# Mutating a nanobody against the DnaG Toprim domain

The target is the Toprim domain of DNA primase DnaG from Sulfolobus acidocaldarius.

Target sequence: PELIIVEGRADVINLLRYGYKNVIAVEGATGKIPQTLVDLTKQKKAVIAFLDGDHGGDLILKELLSSNIKLDYVARAPT

Starting nanobody, with residues numbered sequentially along each chain rather than by an antibody scheme: DVQLVESGGGLVQPGGSLRLSCAASGRTYSLVEMGWFRQAPGKEREFIGAIELRSGNTYYALSEYGRFTISRDNSKNTLYLQMNSLRPEDTAVYYCAASRTRGLLDEEDVDYWGQGTLVTVSS

All structures and binding effects described here are computed, not measured.

## The binder's CDR loops

Would you rate S55G/D111Y as positive, negative, or null for affinity?

Result: Null, most likely, relative to the parent sequence, meaning the best design so far. Binder position 55 in CDR2 only grazes target P78, as serine or as glycine, and position 111 in CDR3 has no stable target contact in either form. Binder L62 gains packing against target D72 without evident benefit. The starting design remains the parent sequence.

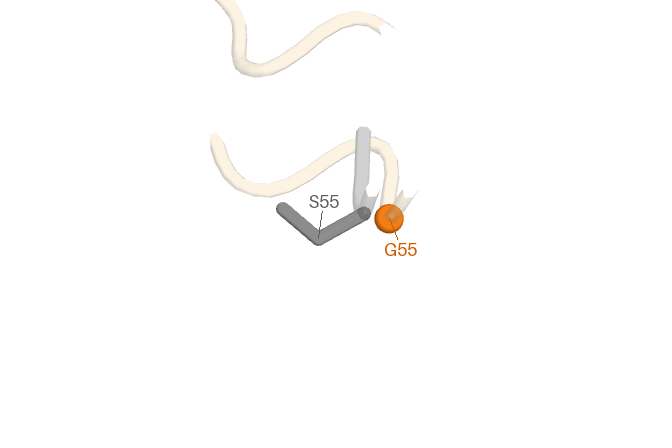
The S55G site, with no target residue near enough to draw; close-ups show old side chains in gray, new ones in orange and target residues in blue. The close-ups each come from a single predicted structure, whose polar contacts are dashed; the text goes by what most predictions agree on, which may be fewer bonds.

Does Y59W render the binder less effective at binding the target?

Result: No; it is predicted to be about equally effective. Either aromatic ring at this CDR2 position rests against target A75. In CDR3, binder R102 moves its hydrogen bond from the backbone of target Y18 to target Y20, and binder L104 leaves target I48 and Y73 while binder L105 settles on Y73. These exchanges may roughly cancel. The mutation is not kept.

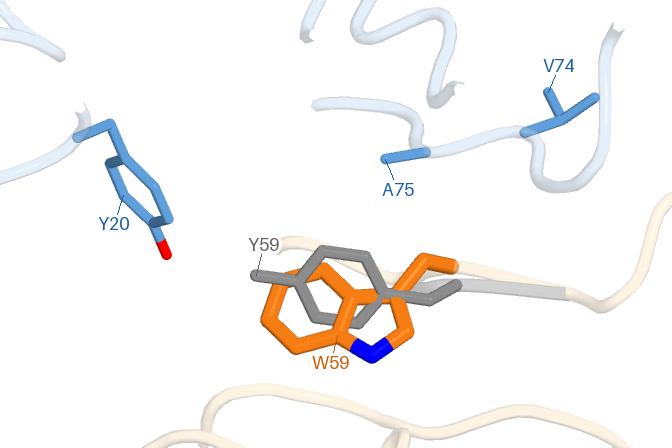
Y59W with target Y20, V74 and A75.

Does N57Q/T58I strengthen binding to the target?

Result: No, predicted binding gets weaker. In the parent sequence's CDR2, N57 lies against target F50 and T58 forms a backbone-to-backbone hydrogen bond with target R76. The mutant cannot be placed reliably on the target, so its contacts are unknown. A longer amide at 57 or a bulkier, nonpolar side chain at 58 might disturb this stretch, but neither can be singled out. Both are dropped.

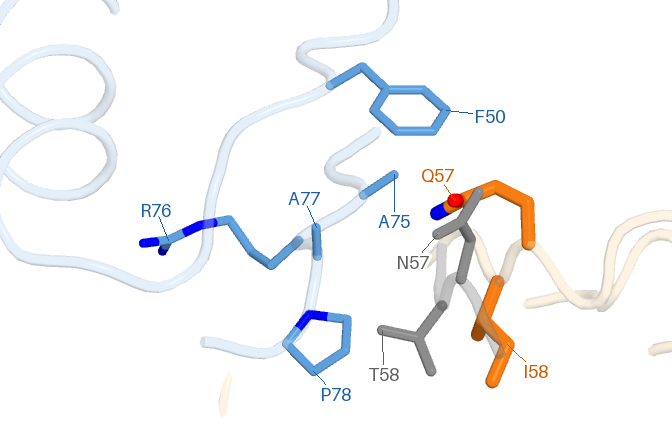
N57Q/T58I with target F50, A75, R76, A77 and P78.

Is S99G/T101R positive, negative, or null for affinity?

Result: Null, most likely. Neither CDR3 position holds a lasting contact with the target, before or after. Farther along the loop, binder L104 loses target I48 and Y73, and binder L105 takes over at Y73. One leucine may partly substitute for the other. The parent sequence is unchanged.

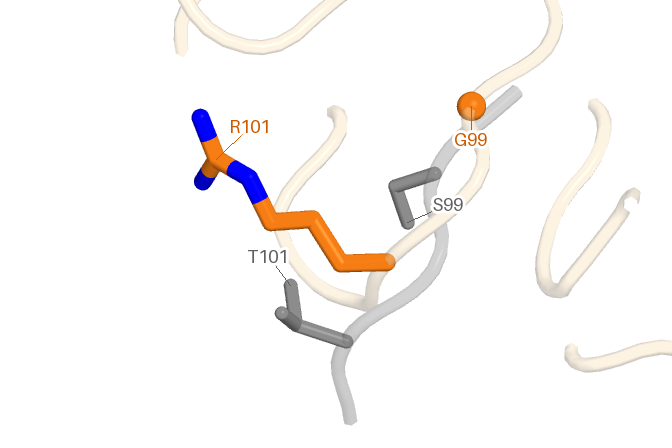
S99G/T101R, with no target residue close enough to show.

Does E33Q/S55G make the binder less effective?

Result: No, it is predicted to be more effective, and this mutant becomes the parent sequence. E33Q removes a negative charge from CDR1 at a position that has no stable target contact either way. Binder G55 skims target P78 just as serine does, and binder R102 loses its hydrogen bond to the backbone of target Y18. These contacts do not explain the gain. Altered charge or loop geometry could contribute, but this pair alone cannot separate the two mutations.

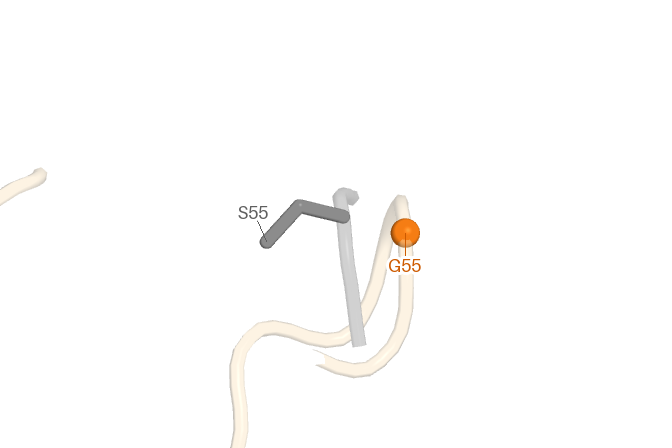
The S55G mutation of E33Q/S55G, with no target residue within drawing distance.

Does S99G alone strengthen the binding of this new parent sequence?

Result: Yes, it strengthens predicted binding. Position 99 makes no persistent target contact with either residue, so the effect is presumably indirect, perhaps through the backbone conformations that glycine opens to CDR3. The neutral S99G/T101R mutant differs in carrying R101 and lacking E33Q/S55G, and either difference could mask a benefit. The parent sequence now carries E33Q/S55G/S99G.

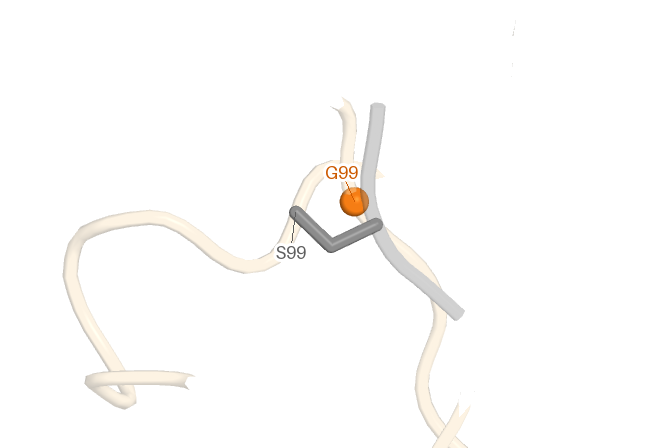
S99G, with no target residue near enough to appear.

## The target surface around I48, Y73 and A75

How would you rate Y59R/L104H for affinity: positive, negative, or null?

Result: Strongly negative, most likely. In the current parent sequence, binder Y59 hydrogen-bonds to target Y20 and lies against target F50 and A75, while binder L104 covers target I48 and Y73. R59 keeps A75, reaches Y73 and forms a salt bridge with target E2, but gives up Y20 and F50. H104 retains only Y73.

The new charge pair apparently cannot make up for the lost hydrogen bond and nonpolar packing. How the loss divides between the mutations is unclear, and neither is kept.

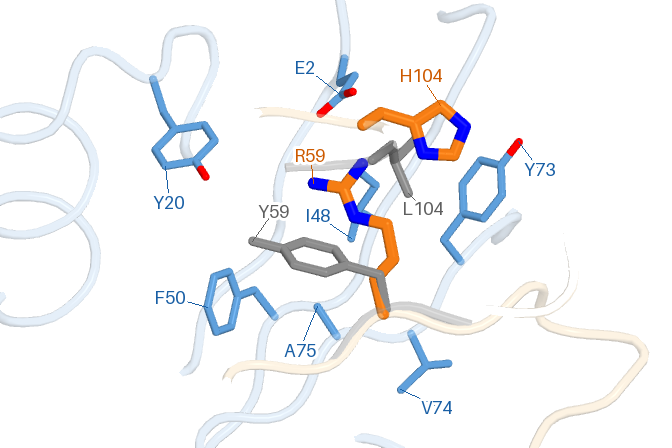
Y59R/L104H with target E2, Y20, I48, F50, Y73, V74 and A75.

Does L104F leave the binder less effective at binding the target?

Result: Yes, far less effective in the prediction. Where leucine contacts target I48 and Y73, phenylalanine finds no stable contact. Binder L105 moves onto Y73, binder Y59 loses its hydrogen bond to target Y20, and binder R102 comes away from target Y18. Hydrophobicity alone seems insufficient here, since a large, flat ring may not fit where a branched aliphatic side chain does. L104 stays.

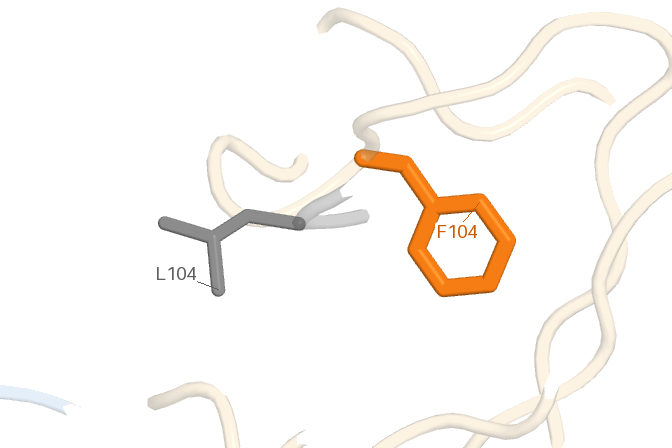
L104F, with the old binder overlaid on the new pose and no target residue close enough to draw.

Does L104Q strengthen the binder's hold on the target?

Result: No, modelled binding gets much weaker, and the mutation is discarded. Glutamine still lies against target Y73 but loses target I48, whose hydrocarbon side chain is a poor partner for a polar amide. Histidine, phenylalanine and glutamine all lose I48, suggesting that both the shape and the nonpolar character of leucine matter. That contact may not be the whole explanation, because earlier mutants that retain leucine lose it at little predicted cost.

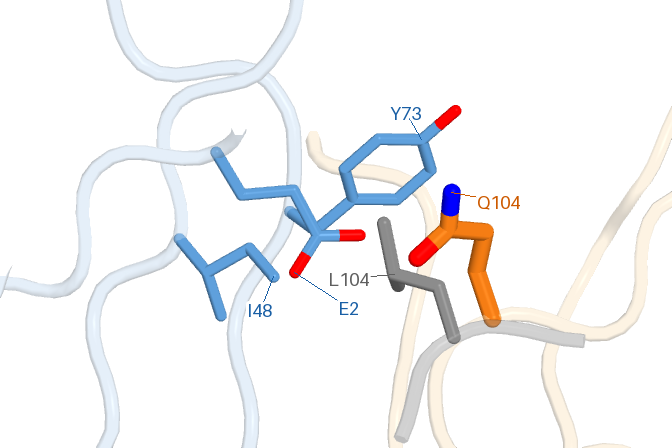
L104Q with target E2, I48 and Y73.

## CDR2 beside target Y20, R76 and P78

Is the effect of T58R on affinity positive, negative, or null?

Result: Null, most likely. Binder position 58 bonds to target R76 through backbone atoms, and arginine preserves that hydrogen bond. This probably explains why such a different side chain is tolerated. It does not show that any residue would do, since isoleucine appears here only in the unfavorable N57Q/T58I pair. The parent sequence keeps T58.

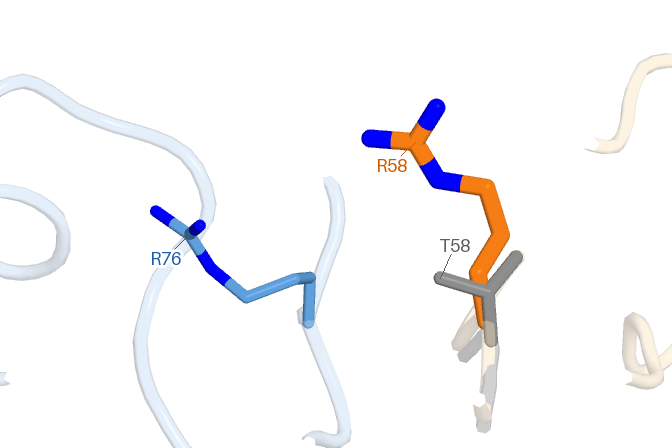
T58R with target R76.

Does E52D/G55S render the binder less effective?

Result: Yes, it is expected to be less effective. Binder E52 brushes target Y20, whereas the shorter aspartate has no lasting target contact. Position 55 stays at the edge of target P78. Elsewhere, binder Y59 loses both its hydrogen bond to target Y20 and its packing against target F50, and binder framework residue A61 loses target Y73. The pair seems to unsettle neighboring contacts, though this mutant alone cannot assign the blame. Neither mutation is carried forward.

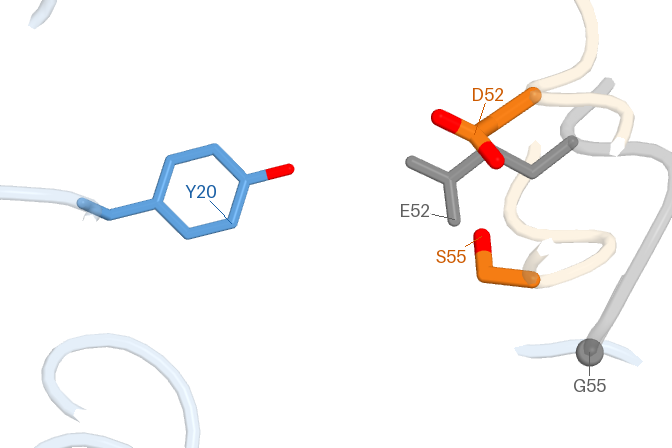
E52D/G55S with target Y20.

Does E52R strengthen binding?

Result: No, computed binding becomes far weaker. Arginine reverses the charge and loses the light contact with target Y20. Again binder Y59 parts from target Y20 and F50, and binder A61 from target Y73, while binder L104 gains a contact with target E2. The same losses accompany both replacements of E52, one of which preserves its charge, so glutamate's length and shape may help to seat the region around Y59. E52 is retained.

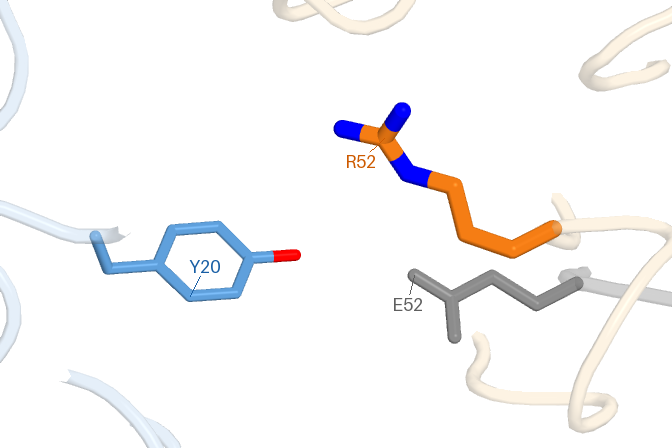
E52R with target Y20.

Would you call G56T positive, negative, or null for affinity?

Result: Negative, most likely. Glycine and threonine both make only glancing contact with target R76 and P78, so the contacts offer no explanation. Glycine can adopt backbone angles that are costly for a beta-branched residue, and this part of CDR2 may need that freedom. G56 stays.

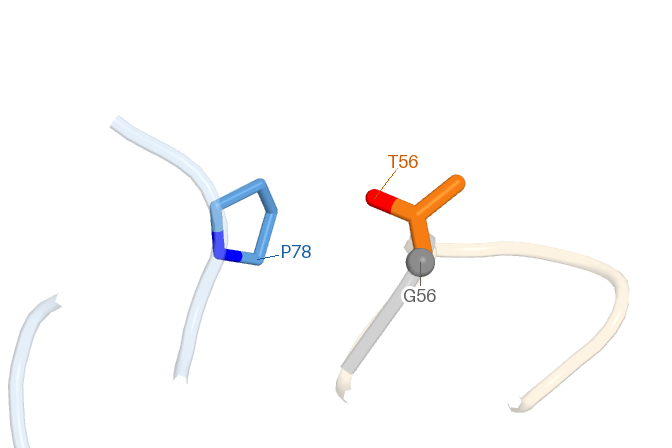
G56T with target P78.

Does G55S on its own make the binder less effective?

Result: Yes, the prediction is for less effective binding. The marginal contact with target P78 persists, but binder A61 loses target Y73 and binder L104 loses target I48. This reversion isolates position 55 and supports keeping glycine, which may influence how the whole binder sits. It also means that G55S could account for the decline of E52D/G55S. The benefit may depend on context, given that S55G/D111Y is neutral in the starting design.

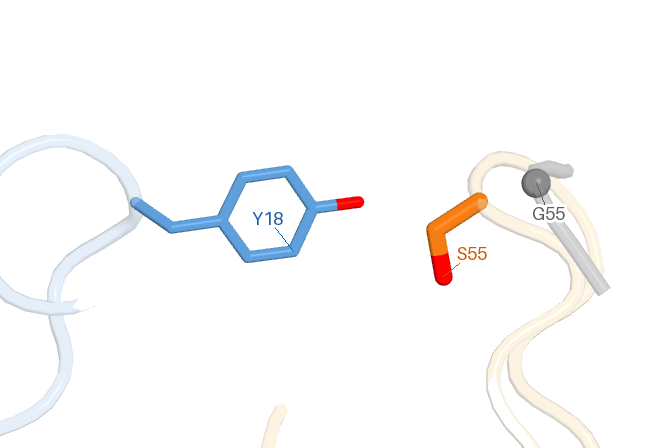
G55S with target Y18.

## CDR3 near target Y18, and CDR1

Does R102E strengthen the binding of the binder to the target?

Result: No, binding is predicted to weaken. Binder R102 rests against target Y18, whereas glutamate holds no stable contact, and binder Y59 also loses its hydrogen bond to target Y20. Arginine's long chain and flat, positive head plausibly suit an aromatic surface better than a shorter side chain ending in a carboxylate. The mutation is rejected.

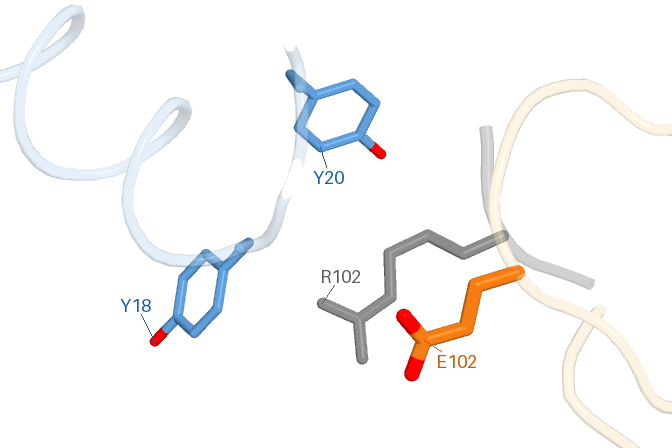
R102E with target Y18 and Y20.

Does Y29F rate as positive, negative, or null for affinity?

Result: Null, most likely. This CDR1 position has no consistent contact with the target as either tyrosine or phenylalanine. The mutation keeps the ring and removes a hydroxyl that appears to do nothing at the interface. The parent sequence stays as it is.

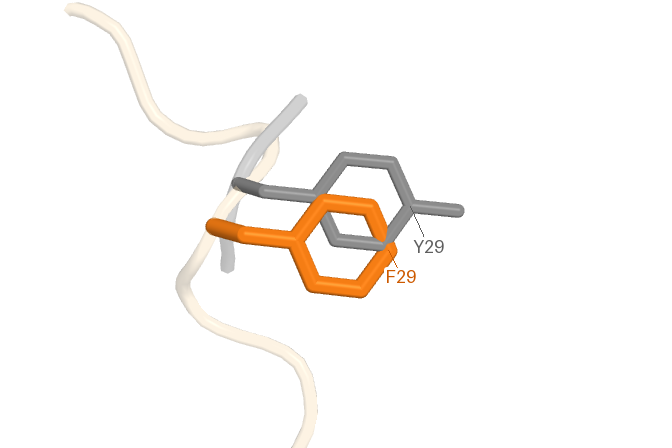
Y29F, with no target residue near enough to include.

Does R102I render the binder less effective at binding the target?

Result: No; it is modelled as about equally effective. Isoleucine keeps arginine's packing against target Y18 and adds target Y20. Taken with R102E, this suggests that position 102 needs a side chain able to lie against tyrosine more than it needs a positive charge. With no clear gain, R102 remains.

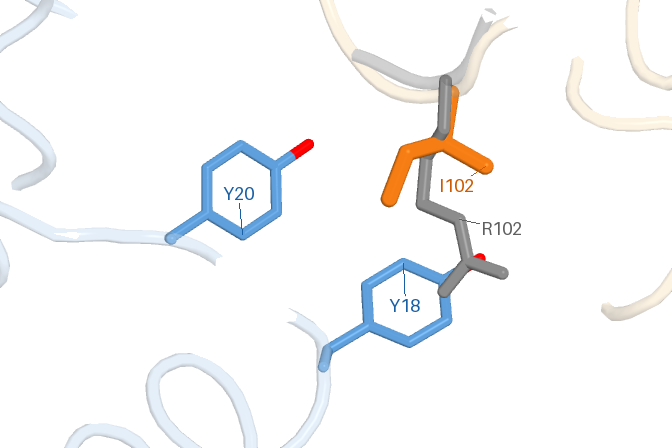
R102I with target Y18 and Y20.

## The whole interface

The best design overall is E33Q/S55G/S99G. It is predicted to bind far better than the starting nanobody, with moderate confidence in the modelled interface.

Final sequence: DVQLVESGGGLVQPGGSLRLSCAASGRTYSLVQMGWFRQAPGKEREFIGAIELRGGNTYYALSEYGRFTISRDNSKNTLYLQMNSLRPEDTAVYYCAAGRTRGLLDEEDVDYWGQGTLVTVSS

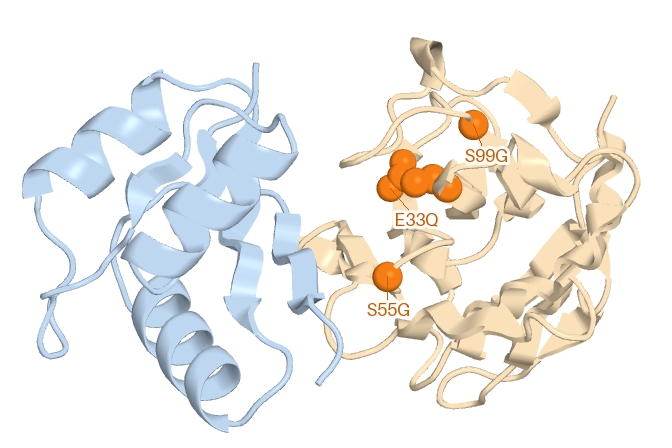
The whole final complex, with the target in pale blue, the binder in pale orange and the side chains that differ from the start as orange spheres.

The predictions favor a binder that pairs its backbone with the target's strand and adjoining loop. Binder T58, Y60 and L62 make backbone hydrogen bonds to target R76, V74 and D72, respectively, and position 58 accepts threonine or arginine. Framework side chains supply much of the surrounding packing. Binder F47 and A61 meet target Y73, and binder L62 meets target L65, L71 and D72. Binder Y65 lies against target L61 and V74 while hydrogen-bonding to target R76. No mutant changes these framework residues, so their importance is inferred from the structure alone.

In the loops, the predictions favor leucine at binder position 104, against target I48 and Y73. They also favor an aromatic residue at 59, where tyrosine engages target Y20, F50 and A75 and tryptophan is tolerated in the starting design. Binder N57 adds packing against target F50, and either arginine or isoleucine at 102 can cover target Y18. Among binder positions with little or no direct contact, the preferences are glutamate at 52 and glycine at 55, 56 and 99, probably for their effects on loop shape. Q33 is carried along without a separate test.

The changes to avoid, by these predictions, are glutamine or phenylalanine at 104, arginine at 52, glutamate at 102, serine at 55 and threonine at 56, along with the pairs Y59R/L104H and N57Q/T58I. This target appears to reward backbone pairing and well-fitted nonpolar and aromatic contacts, presented by loops that can bend to hold them in place.